User: The target is a Rap1a immunity protein domain-containing protein from a Marinimicrobia bacterium.

Target sequence: MKKYLIVLLFNLVLCNGQSPRGIDLLSDMAESNKNEVYVYWIGTVNGTLEGYKFGSEFALDMLAKDGIITERDKTVYLEALKFKIPNNVTEQKLFNIVWRYINKHPEKRHMDLSTLTFMAINESFK

Starting minibinder: MYRPKLSDDQKRRVRFLLENVPNPEGIDPEILEYILVVAVRFVGLYHRIHERLFGGKFGRRFR

Predicted starting complex, target first:
């Protein structure tokens, strides 16, 4: 019964919407110092990593289930795909890293926030 | 293997990840691409759900 809601949500995602961009984050942060704006964008940035993690794990599970990769391959691939972010990096610190990256690179502000998040992580922790 | 259709924006994100995943060595390129396509779609799903649940309180960025 709840499966229809989940299937409907997937179909709504296939109906496009604009992805958040670096300039959207900058514009909101410049216009307001309110905590709820900060919390919203912390969630958006950290959600990029959660979506990447869940999506890659889901894909690996499906490949293993279909016999395309072994369970050993799944374990190896999961570790290979993981961005190495130190354990002492909080959600707030990660957001601040991304925010600084976008301010530092004005030529990239038009890009989608997910790409900017990965770029910032690679610059900071590679 | 099923190959979903991608928007130009999604293709760009997948291409970036293909070039920048931490340790791509030893993963079949077609398998890696499949994984990253799924990952990009789930990132997009999260952002749309997050916006629908929490974005209305601050005005519209995506509508």
């Amino acid at each position: 019964m709840k499966k229809y809601l989940i299937v409907l949500l997937f179909n709504l995602v296939l109906c496009n919407g604009q992805s958040p961009r670096g300039i959207d984050l900058l514009s909101d942060m410049a216009e307001s110092n309110k905590n709820e704006v900060y919390v919203y964008w912390i969630g958006t940035v950290n959600g990029t990593l959660e979506g990447y993690k869940f999506g890659s794990e889901f894909a690996l599970d499906m490949l293993a289930k279909d016999g395309i990769i072994t369970e050993r391959d799944k374990t190896v691939y999961l570790e290979a795909l993981k961005f190495k972010i130190p354990n002492n990096v909080t959600e707030q610190k990660l957001f601040n890293i991304v925010w600084r990256y976008i301010n530092k690179h004005p030529e990239k502000r038009h890009m989608d926030l997910s790409t900017l998040t990965f770029m910032a992580i690679n610059e900071s922790f590679k | 293997m099923y190959r979903p259709k991608l928007s130009d924006d999604q293709k760009r994100r997948v291409r970036f990840l293909l070039e920048n995943v931490p340790n791509p060595e030893g993963i079949d390129p077609e398998i890696l691409e499949y994984i990253l396509v799924v990952a990009v779609r789930f990132v997009g799903l999260y952002h749309r759900i997050h916006e629908r649940l929490f974005g209305g309180k601050f005005g519209r960025r995506f509508r």

Advisor: All structures and binding effects discussed here are computed, not measured.

User: With the starting binder as the template, what do the replacements Y34W and A39G do?

Advisor: Binder Y34 rests on target A59 and L63, and binder A39 on target Y52. Predicted affinity falls. W34 keeps the same partners, while G39 only grazes the target. Glycine may cost both packing and helix stability, though its effect is not isolated.

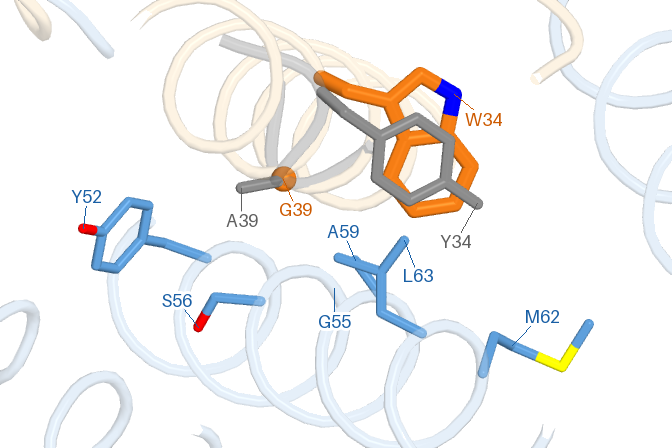
Y34W and A39G near target Y52, A59 and L63, with old side chains gray, new ones orange and target residues blue. In every panel, a dashed line is a polar contact in that particular model; the description keeps to bonds found in a majority of the models.

User: What about A39G with V43H?

Advisor: Binder A39 and V43 both meet target Y52, and V43 also touches T48 and G51. Computed binding goes down sharply. No reliable pose emerges, so crowding by the larger, polar histidine is only a possibility.

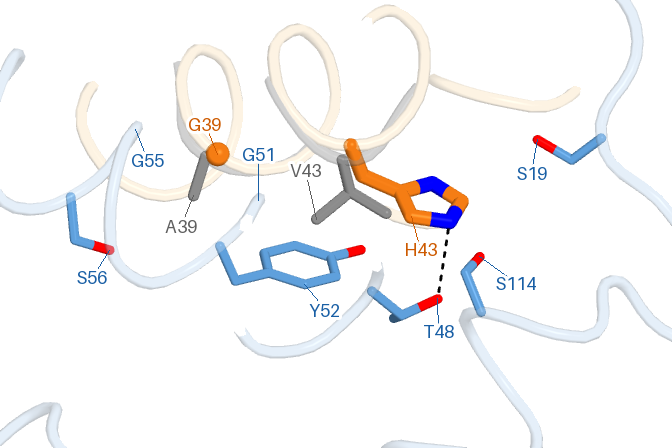
V43H and A39G beside target T48, G51 and Y52.

User: And V21S with F58P?

Advisor: Binder V21 brushes target L81, while binder F58 lies against target E36, V37 and Y40. Predicted affinity is about level. Neither new residue holds a contact, suggesting that the old ones are dispensable.

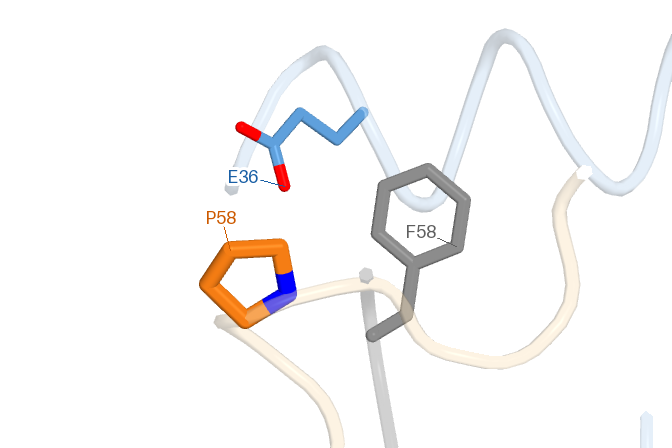
F58P near target E36, with the old binder overlaid on the new pose.

User: How does the mutant with R12A and L36F fare?

Advisor: Binder R12 and L36 hardly reach target D112 and Y52, respectively. Predicted affinity rises, and this mutant becomes the template. A12 has no lasting contact, but F36 spans target Y52 and L81. Its ring probably fills that hydrophobic patch better, although R12A may contribute.

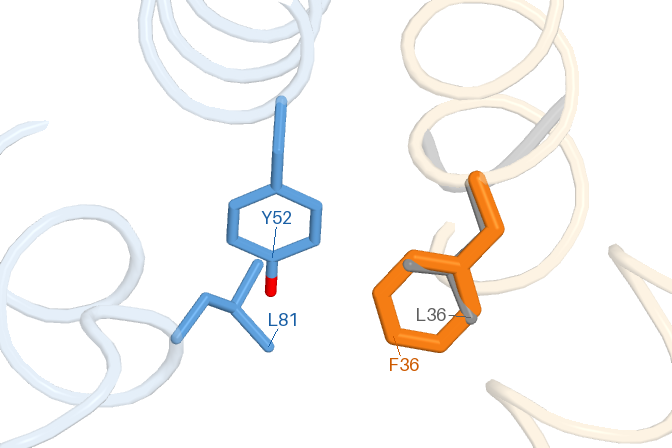
L36F with target Y52 and L81.

User: What follows from F16Y and I35V?

Advisor: Binder F16 covers target T115, F118 and M119, and binder I35 sits among target S56, A59, L60, L63 and L81. Computed binding scarcely changes, so the template stays. Y16 keeps the ring's contacts and hydrogen-bonds to target N122, while V35 loses L63 and L81. These effects may cancel, or both may be small.

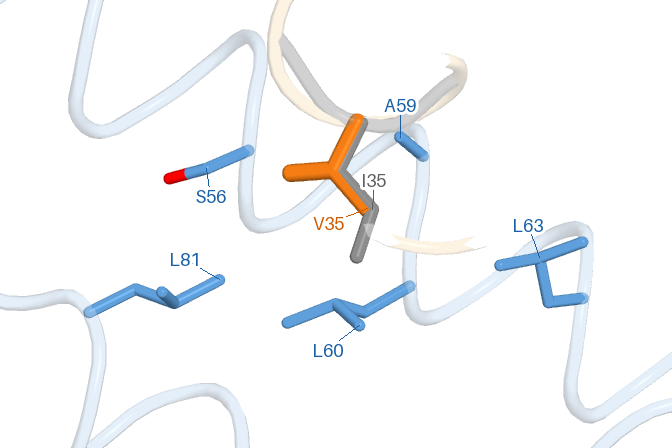
I35V among target S56, A59, L60, L63 and L81.

User: And F16I with E25N?

Advisor: Binder F16 occupies that same patch, and loop residue E25 leans on target V76 and Y77. Here computed binding goes down. I16 loses target F118, and N25 loses Y77, so reduced packing at either site could be responsible.

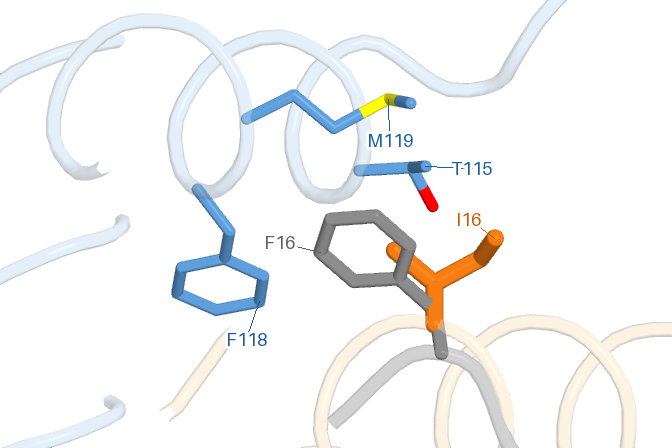
F16I beside target T115, F118 and M119.

User: What happens with P22G and E25T in the loop?

Advisor: Binder P22 skims target A80 and L81, while E25 meets V76 and Y77. There is a large fall in predicted affinity. Neither replacement stays in contact, and binder R13 loses its hydrogen bond to target S19. Exchanging rigid proline for glycine may loosen the loop.

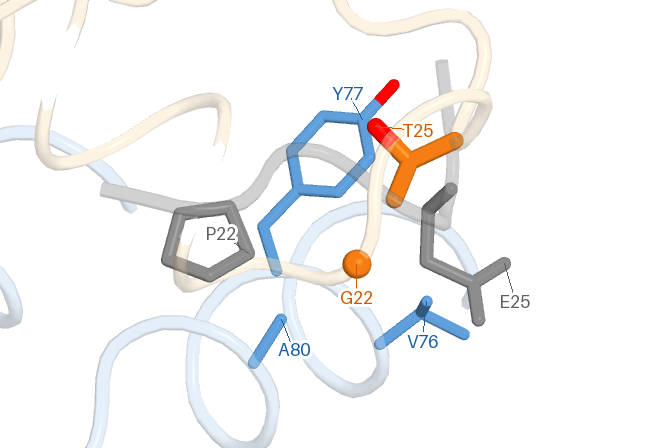
E25T and P22G near target V76, Y77 and A80.

User: How about F16L with I27V?

Advisor: Binder F16 sits on the patch around target F118, and binder I27 on target Y77 and L81. Computed binding goes down steeply. V27 retains its partners, but L16 touches target M111 instead of the old patch. Losing the aromatic ring is a plausible cause, though I27V may share the blame.

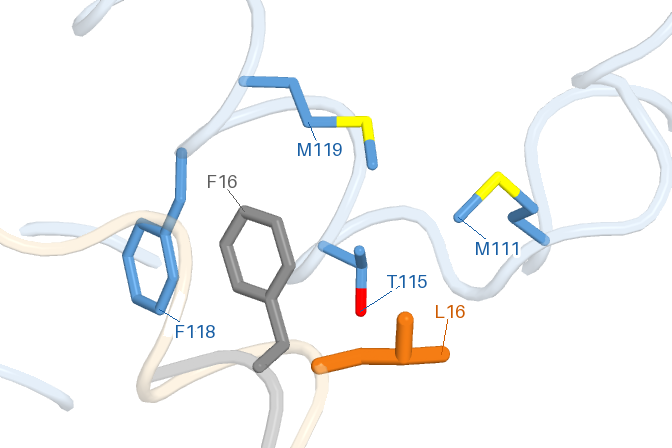
L16 from the F16L replacement, with target M111, T115, F118 and M119.

User: What do D9E and R13V do?

Advisor: In the binder's first helix, D9 forms a salt bridge with target R21, while R13 forms one with target D112 and hydrogen-bonds to S19. Computed binding goes up, making this mutant the template. E9 only grazes target D112, whereas V13 nestles against D112, S114 and F118. Compact nonpolar packing may be worth more here than charge pairs that compete with water, but neither replacement is tested alone.

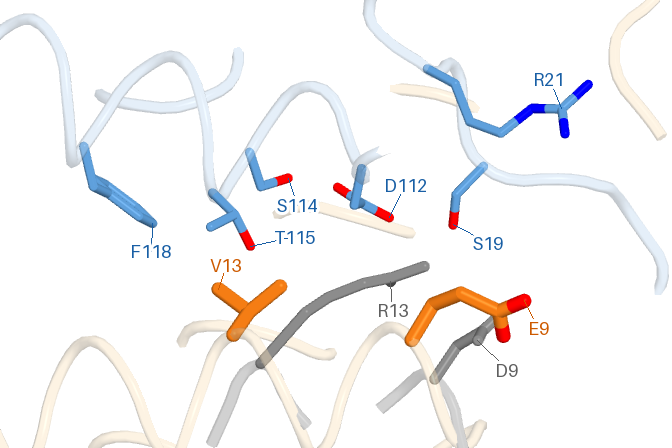
R13V and D9E near target S19, R21, D112, S114 and F118.

User: And L32Y with F42H?

Advisor: In the binder's second helix, L32 touches target L81, and F42 lies over target G51, F54, G55 and F58. Predicted affinity falls. Y32 still meets L81, but H42 loses G51. The flat surface over these glycines may prefer a larger, less polar ring.

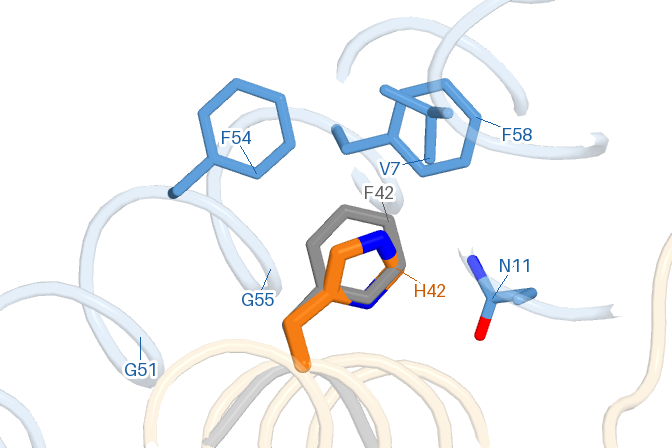
F42H against target G51, F54, G55 and F58.

User: What about E25Y and V43N?

Advisor: Binder E25 contacts target V76 and Y77, and binder V43 fits against target T48, G51 and Y52. With this pair, computed binding goes down. Y25 trades target Y77 for A80. N43 keeps T48 and hydrogen-bonds to target S114 and the Y52 backbone, which may not repay the cost of burying an amide.

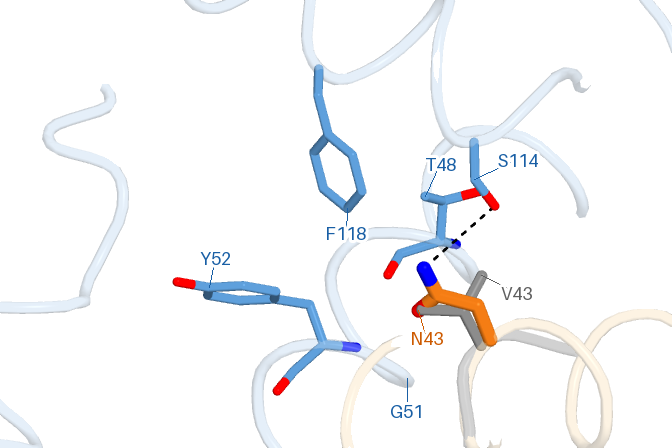
V43N among target T48, G51, Y52 and S114.

User: How do I27F and H50V compare with the template?

Advisor: Binder I27 meets target Y77 and L81. Binder H50 rests on target Y40, G43 and T44, hydrogen-bonding to T44 and the Y40 backbone. Predicted affinity holds roughly steady, and the template is retained. F27 touches target V76, Y77 and A80, while V50 keeps Y40 and G43 without hydrogen bonds. Extra packing around Y77 might offset that loss.

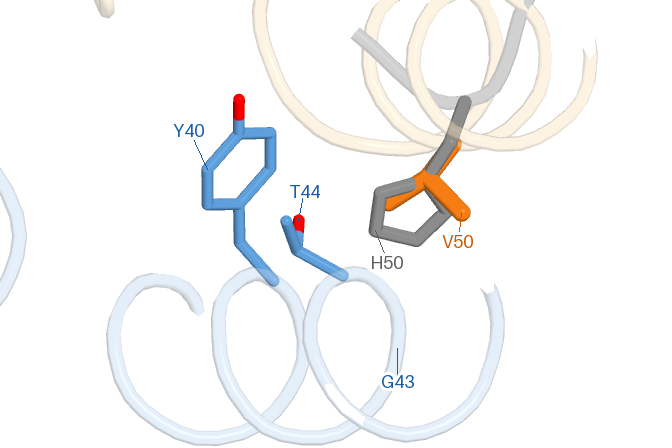
H50V beside target Y40, G43 and T44.

User: And E9Q with R48T?

Advisor: Binder E9 brushes target D112, and binder R48 skims target C15, N16 and G17. Computed binding is essentially unchanged, so neither replacement is kept. Q9 remains peripheral, and binder T48 settles against target L14 and G17, apparently adding little.

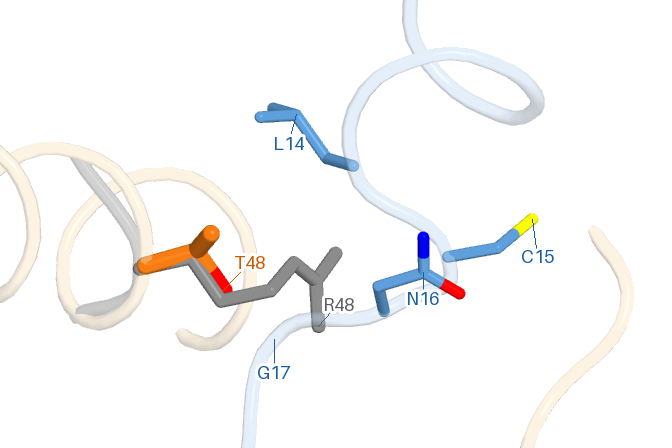
R48T near target L14, C15, N16 and G17.

User: What comes of F16G with R60I?

Advisor: Binder F16 covers target T115, F118 and M119, and binder R60 forms a salt bridge with target D28. Predicted affinity falls. Both positions lose steady contact and the binder shifts, perhaps because the ring or the charge pair helps position it.

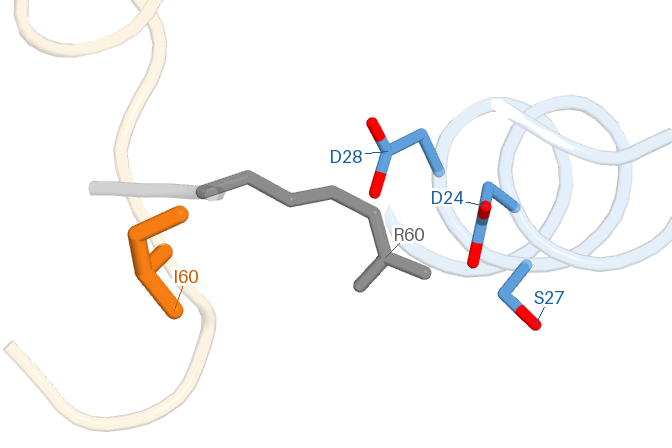
R60I near target D24, S27 and D28.

User: What about A39F and K57R?

Advisor: Binder A39 tucks against target Y52 and S56, while binder K57 just reaches target E36. Computed binding goes down for this mutant. R57 has no stable partner. F39 reaches target T48, Y52 and F118, but binder V13 and F16 lose F118, suggesting that the added bulk displaces useful packing.

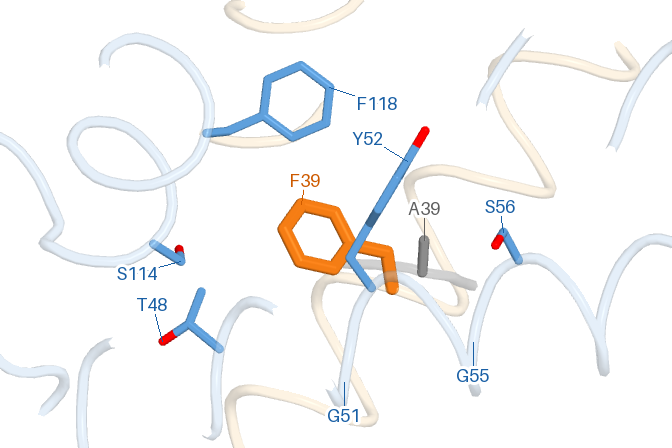
A39F among target T48, Y52, S56 and F118.

User: And R48F with F58Q?

Advisor: Binder R48 grazes the target loop around C15, and binder F58 leans on target V37 and Y40. Predicted affinity barely moves, leaving the template in place. Both new residues touch only lightly, again suggesting that binder F58 is dispensable.

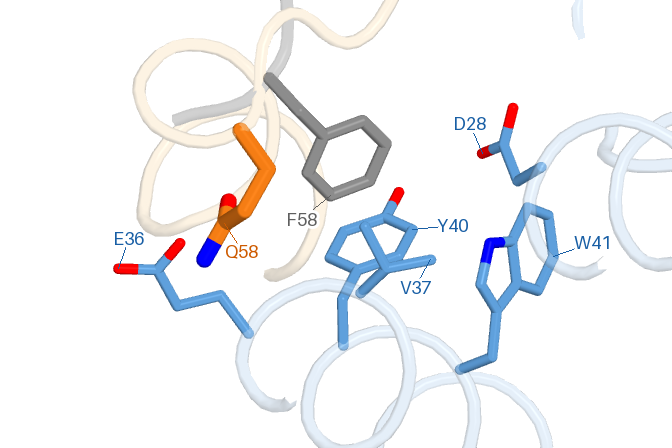
F58Q near target E36, V37 and Y40.

User: Which design is best overall, and what does this target want?

Advisor: The template carrying D9E, R12A, R13V and L36F is best, with predicted affinity far above the starting binder's.

Final sequence: MYRPKLSDEQKAVVRFLLENVPNPEGIDPEILEYIFVVAVRFVGLYHRIHERLFGGKFGRRFR

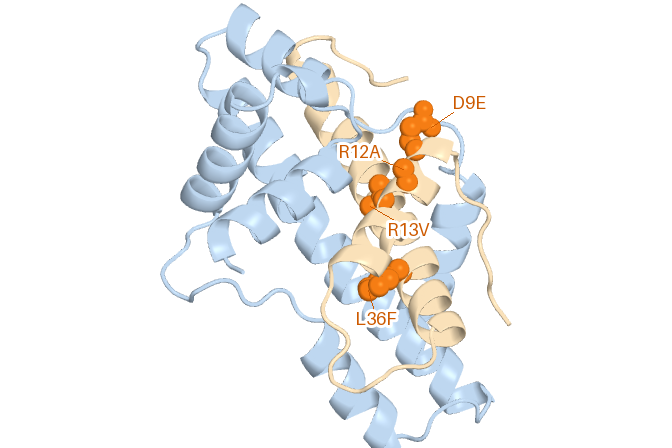
The final complex, with the target pale blue, the binder pale orange and side chains that differ from the start as orange spheres.

The predictions favor a largely hydrophobic second helix, with binder I35, F36, A39, F42 and V43 along the target helix from T48 to L63. They point to phenylalanine at 36 and 42, small alanine at 39 and nonpolar valine at 43. On the first helix, they favor compact V13 and an aromatic residue at 16, both against target F118. Loop residues E25 and I27 add packing on target Y77, while binder positions 48 and 58 appear tolerant.

Because the replacements come in pairs, each preference is an inference. With that caution, the predictions argue against removing the ring at binder position 16, replacing P22 or E25, putting glycine or bulk at 39, and adding polarity at 42 or 43, even when it brings new hydrogen bonds.